# Minibinder substitutions against a gamma-glutamylcyclotransferase

The target was a gamma-glutamylcyclotransferase from an unclassified Novosphingobium.

Target sequence: MRFFFYGTLQHGNTNPVARAVHARLAQLGEATMRGRLYAVREASGWYPVLVPGQGTVHGALYETRPDFTQADLAMLDGWEDFDPRRPGRSLYVRRLLPVDAQPGRDEAAHAYVYNRTLPRSARRIASGNFNCWLTHTGLPAFGSRRVVPAERNGIPLPFRHTRSNGARFNDTNSSDQPG

Starting minibinder sequence: SEEEEEESEELRELYREFFERVREVMEEGEYEDEEIAEELYEFMKRLYELASDPEVFREFMREIRERFGLPPL

In silico complex, binder last:
């Protein structure tokens, strides 16, 4: 299975999820994918989103090692908030798309494509290269710094109720009961 | 649905244990250690393998990203 990463999951990122995922992947080298690249701002930095369109996006191509399992894929999908059963509700959608890594080869790789309306504050990365954009602008990448988890109400529970954010974990009655 | 409730409670307890471990690691500054990063990743894989409802696992992943201030990728 092959992945195209164009953002914070690329090799050399100090993000601990990126480090753990790369233990299950082999780097195949630089690659490009057709599409448009935008930078989206969050409180702690900028991250790239790939959207459909004319243009070239720069990234790297990775292949799964023999020890890569369905659990590892679920980790990537869960990190990207991609639900293969409910793609319309996902922040990103994983798609198998043409990738250009070597001249004259027909290759495809899995990429996470943005599945929300672009915010008005999004910046077009005309070069299609997020790492170059960061270097040129001097702006921080989201997730490039250590962050201590914030406690809410002093209760360190793994399940926060996310009802206001659209996740209906406790409201799955339609999937559990025939009727 | 009793089996689903028991599994969901079991998963919540396991996720709570994971958050406590992550908090300890972050407070002690061990977060960048490769062996500890691997430990956390294997713990998350165990949670996935035990879950019968993928939505429970995805909600957990959203909580991790929110609490650590980590982006979607």

All structures and binding effects here were computed, and would need experiments to confirm them.

## Round 1: Pro72Gly

In the predictions, Pro72Gly appeared to have no effect on binding. Pro72, in the binder's C-terminal tail, had rested against target Tyr47, Leu91 and Tyr92. Glycine gave up that packing but made a backbone hydrogen bond to target Thr8, which, with new contacts elsewhere, may have compensated. The starting sequence remained the working design.

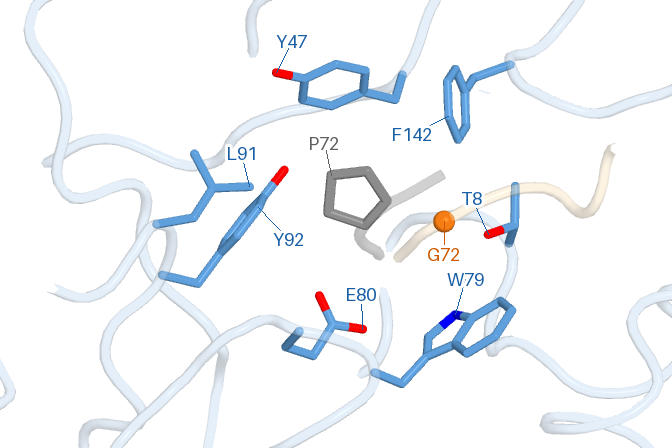
Pro72Gly, with the old side chain in gray, the new residue in orange, and target residues including Thr8, Tyr47, Leu91 and Tyr92 in blue. Throughout, dashed lines are the polar contacts of just the one model drawn; the discussion ignores those that don't recur across predictions.

## Round 2: Tyr15Phe + Glu32Lys

Tyr15Phe + Glu32Lys left predicted binding essentially unchanged. In binder helix 1, Phe15 kept the tyrosine's contact with target Pro158 and added Ile155. In the following loop, position 32 lost its backbone hydrogen bond to target Arg19. The binder shifted, and its Arg58 gained a salt bridge to target Asp81. Neither substitution was kept.

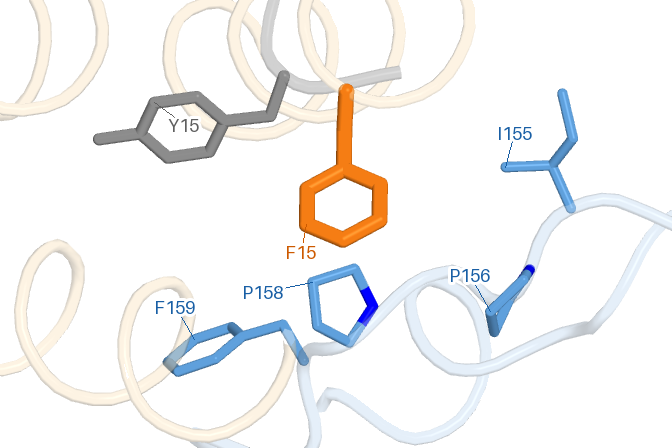
Tyr15Phe beside target Ile155, Pro156, Pro158 and Phe159.

## Round 3: Glu32Asp + Leu70Met

The computed verdict on Glu32Asp + Leu70Met was neutral. Binder Asp32 lost the backbone hydrogen bond to target Arg19 and only grazed Arg146. In the tail, the flexible Met70 stayed on target Trp79 and also reached Val17, while binder Lys45 lost its salt bridge to target Asp72. The pair was dropped.

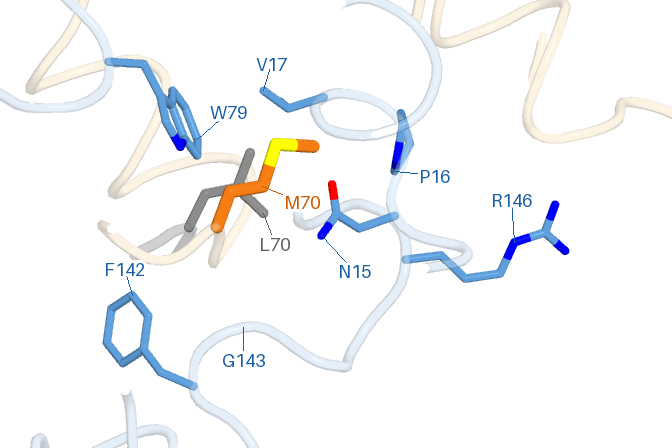
Leu70Met near target Asn15, Val17 and Trp79.

## Round 4: Arg12Leu + Glu38Phe

The likely effect of Arg12Leu + Glu38Phe, as modelled, was weaker binding. Arg12 in binder helix 1 had only brushed target Phe159, whereas Glu38 in helix 2 had formed a salt bridge with target Arg24, which phenylalanine cannot do. The variant could not be placed reliably, so no new contacts were available to explain the loss. It was discarded.

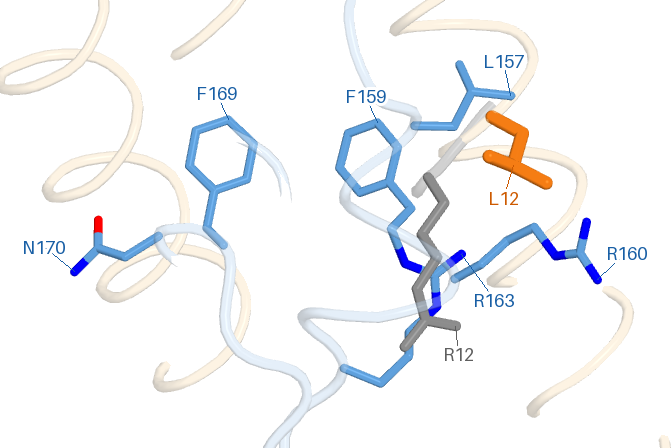
Arg12Leu with target Leu157, Phe159 and Arg160.

## Round 5: Tyr41Trp + Leu73Val

Tyr41Trp + Leu73Val appeared to improve modelled binding. In binder helix 2, Trp41 lay against the same target residues as the tyrosine (Ala20, Val21, Arg24, Asp72 and Met75) and still hydrogen-bonded to Asp72. Its larger ring may have covered this patch more fully.

At the binder's C terminus, Leu73 had touched target Thr8, Leu9, Trp79 and Glu80. In a shifted pose, Val73 sat against Tyr6 and Tyr92 instead, keeping a backbone hydrogen bond to Glu80 and adding backbone bonding to Thr8. Either substitution could have driven the gain, and both entered the working design.

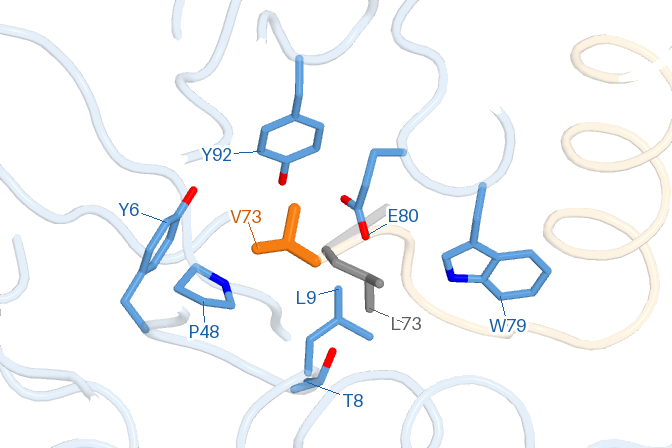
Leu73Val among target Tyr6, Thr8, Glu80 and Tyr92.

## Round 6: Pro72Gly + Val73Leu

Pro72Gly + Val73Leu weakened predicted binding. The binder moved, and its last two residues lost their packing against target Tyr6, Leu91 and Tyr92 and their hydrogen bonds to Thr8 and Glu80, leaving only glancing contacts. The same Gly72 and Leu73 had been tolerated in round 1, so the loss may have come from undoing the arrangement reached in round 5. Pro72 and Val73 stayed.

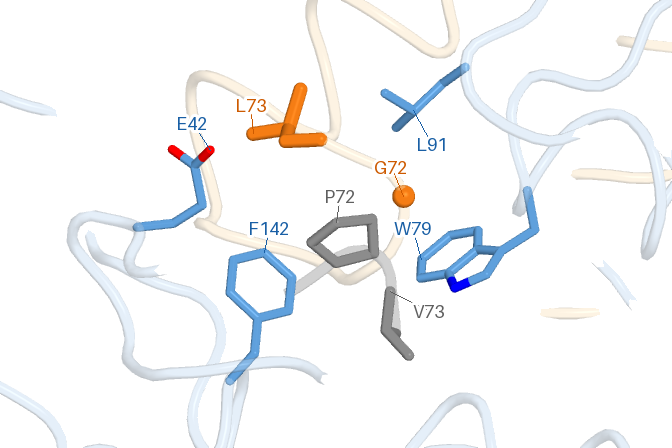
Pro72Gly + Val73Leu near target Trp79, Leu91 and Phe142, with the old binder overlaid on the new pose.

## Round 7: Gly29Glu

For Gly29Glu, the verdict was a predicted loss. Neither residue made steady contact with the target from this binder loop. Elsewhere, binder Glu42 lost its salt bridge to target Arg24, and binder Val73 its bond to the backbone of target Thr8. The effect seemed indirect, perhaps because the loop needed backbone angles that glycine adopts more easily. Gly29 was retained.

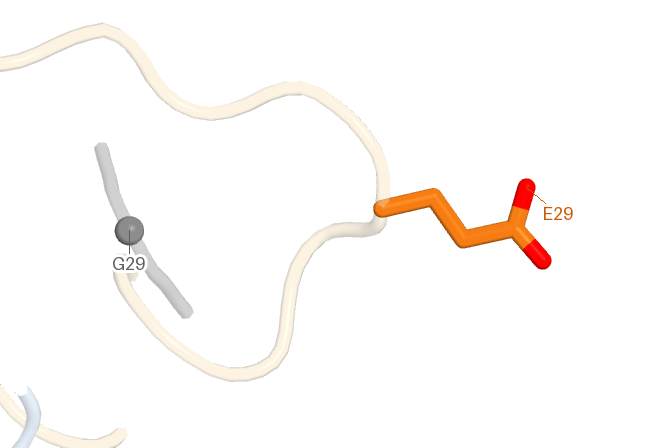
Gly29Glu, with the old binder overlaid on the new pose and no target residue near enough to draw.

## Round 8: Trp41Leu

The expected effect of Trp41Leu was weaker binding. Leucine still reached target Ala20 and Met75, but lost Val21, Arg24 and the hydrogen bond to Asp72. The pose changed, breaking the salt bridge from binder Glu38 to target Arg24. This single substitution suggested that the site preferred a broad ring with a hydrogen-bond donor, as both tyrosine and tryptophan had supplied. Trp41 stayed.

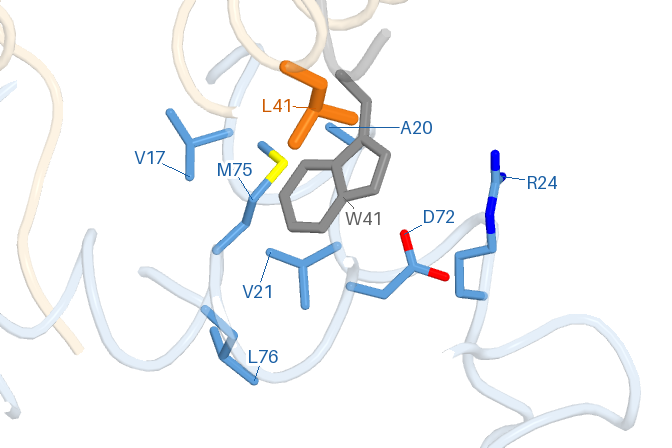
Trp41Leu facing target Ala20, Val21, Arg24, Asp72 and Met75.

## Round 9: Tyr31Trp + Phe57Pro

Tyr31Trp + Phe57Pro appeared to impair computed binding. Binder Tyr31 had lain against target Thr14 and Pro16, with a backbone hydrogen bond to Arg19; in the altered pose, Trp31 met Arg146 instead. In binder helix 3, Pro57 lost the phenylalanine's contacts with target Met75 and Gly78. Proline may also have distorted the helix, though the two effects could not be separated. Both substitutions were rejected.

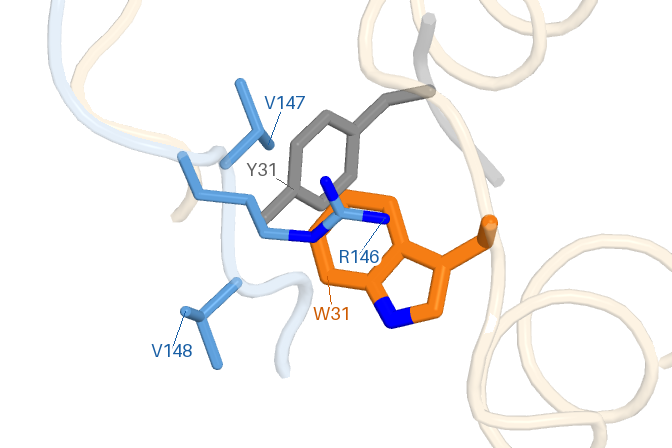
Tyr31Trp beside target Arg146, Val147 and Val148, with the old binder overlaid on the new pose.

## Round 10: Glu32Asp + Phe68Leu

Glu32Asp + Phe68Leu left modelled binding about where it was. Both smaller side chains gave up a contact, binder position 32 with target Thr14 and position 68 with target Pro149. Elsewhere, binder Tyr15 picked up target Pro158 and binder Phe57 lost target Gly78. The lost contacts seemed dispensable or offset, and the working design stood.

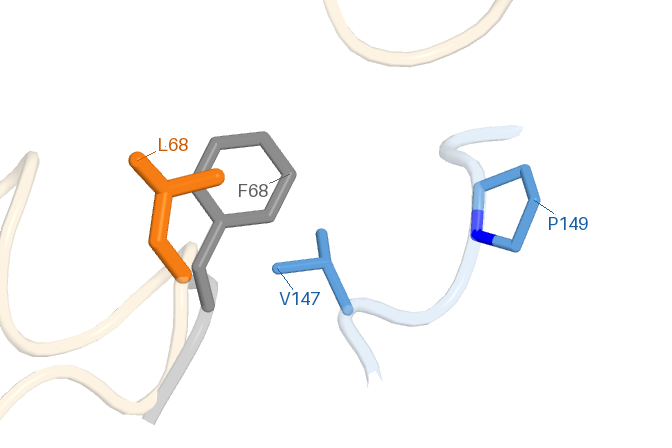
Phe68Leu with target Val147 and Pro149.

## Round 11: Pro54Gln + Arg65Lys

Pro54Gln + Arg65Lys came out as a predicted gain. In binder helix 3, Pro54 had only skimmed target Arg85, and Gln54 made no lasting contact. Lys65 kept the arginine's packing against target Trp79 and its hydrogen bond to that residue's backbone, but lost the bond to Gly78.

As the binder repositioned, its Val73 traded hydrogen bonds to target Thr8 for one to the backbone of Gly7, and gained contact with Pro48. This reseating may have helped, but neither substitution was tested alone. Both were carried forward.

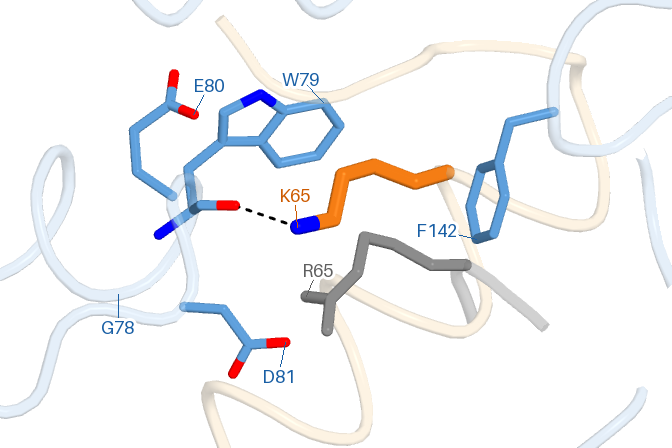
Arg65Lys next to target Gly78, Trp79 and Asp81.

## Round 12: Met44Phe + Glu66Arg

The predicted effect of Met44Phe + Glu66Arg was much weaker binding. Met44 in binder helix 2 had touched target Val17, whereas Phe44 lay against Met75 and Trp79. Position 66 in helix 3 lost its faint contacts with target Ser44 and Phe142.

The pose moved and brought like charges together, binder Lys45 near target Arg24 and binder Glu55 near target Asp83. The rigid ring may have displaced the binder, although the charge reversal could also have contributed. Neither was adopted.

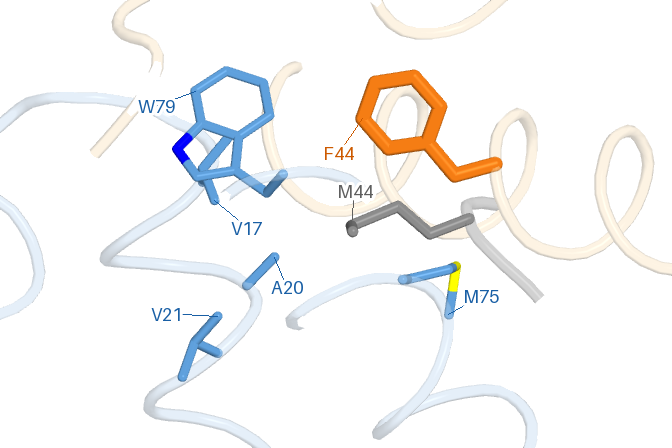
Met44Phe among target Val17, Met75 and Trp79.

## Round 13: Pro71Gly

Pro71Gly appeared to improve predicted binding. Binder Pro71 had rested on target Thr8, Tyr47 and Phe142. Glycine surrendered that packing, kept the backbone hydrogen bond to Thr8 and added one to Trp79. The binder also shifted, gaining contacts with target Ala71, Val148 and Pro149. A more flexible backbone plausibly let the tail and helices settle better together. Gly71 joined the working design.

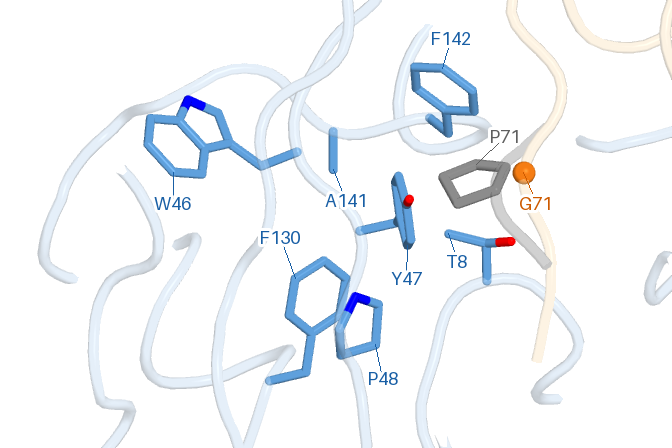
Pro71Gly near target Thr8, Tyr47 and Phe142.

## Round 14: Arg67Glu

Arg67Glu left computed binding roughly unchanged. Binder Arg67 had made only marginal contacts with the target loop around Pro149. Glu67 packed against Pro149 and formed a salt bridge with target Arg152. The added contacts brought no clear benefit, possibly because pairing charges costs them some of their hydration. Arg67 was kept.

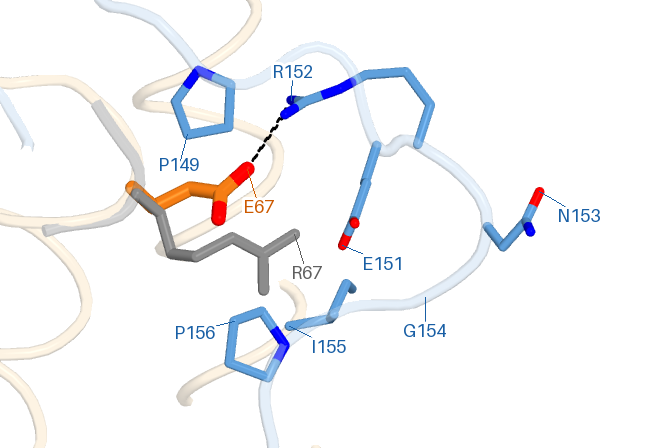
Arg67Glu alongside target Pro149, Arg152 and Pro156.

## Round 15: Phe68Leu

The modelled verdict on Phe68Leu was a gain. Binder position 68 again lost its contact with target Pro149. Binder Glu27 also left target Val148, and binder Glu42 lost its salt bridge to target Arg24, so the contacts did not explain the improvement. The same substitution had been part of a neutral pair in round 10, on an earlier working design. This time it was kept.

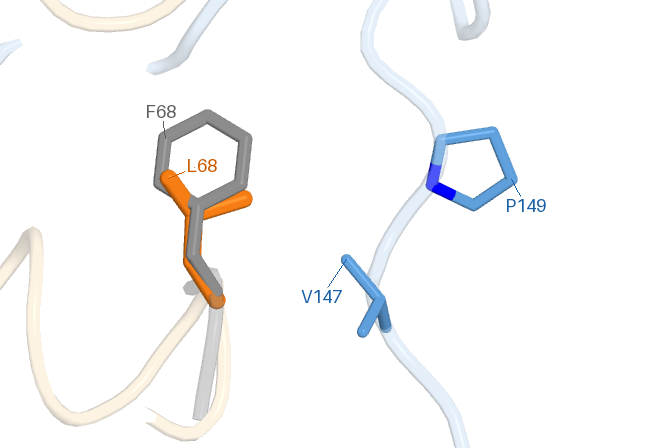
Phe68Leu beside target Val147 and Pro149.

## The final design

The best design carried Tyr41Trp + Pro54Gln + Arg65Lys + Phe68Leu + Pro71Gly + Leu73Val. It was predicted to bind far better than the starting design, and its interface was modelled with confidence.

Final sequence: SEEEEEESEELRELYREFFERVREVMEEGEYEDEEIAEELWEFMKRLYELASDQEVFREFMREIKERLGLGPV

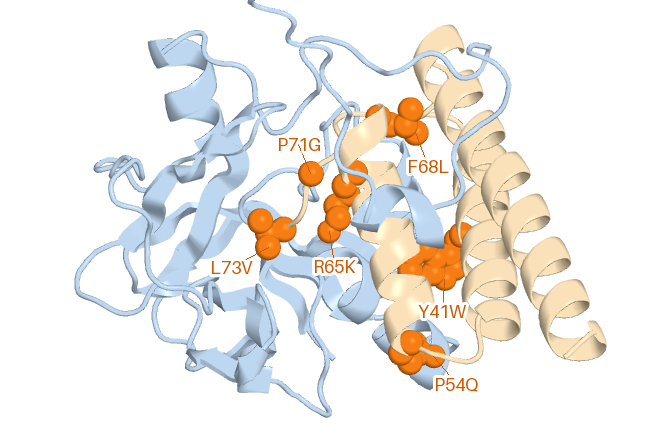
The whole final complex, with the target in pale blue, the binder in pale orange and side chains that differ from the start as orange spheres.

## What the predictions favored

The predictions favored a large aromatic hydrogen-bond donor at binder position 41, covering target Ala20, Val21 and Met75 and bonding to Asp72. Nonpolar binder residues extended this surface, with Met44 on target Val17, Phe57 on target Met75, and Met61, Ile64 and Leu70 around target Trp79. Positive side chains on binder helix 3 matched the neighboring target loop: Arg58 and Arg62 paired with target Asp83 and Asp81, and Lys65 bonded to the backbone of target Trp79. Positions 58, 61, 62 and 64 were never varied, so their roles rested on the structure alone.

In the binder's tail, the favored arrangement was a flexible Gly71, then Pro72 and a compact Val73, which together offered backbone hydrogen bonds to target Tyr6, Gly7, Thr8, Trp79 and Glu80. Leucine was preferred to phenylalanine at binder position 68 in the final background.

The predictions argued against leucine at binder position 41 and glutamate in place of Gly29. With less certainty, because each came in a pair, they also disfavored phenylalanine at 38 or 44, proline at 57 and a return to leucine at 73. Extra contacts with the target loop around Pro149 did not reliably improve predicted binding.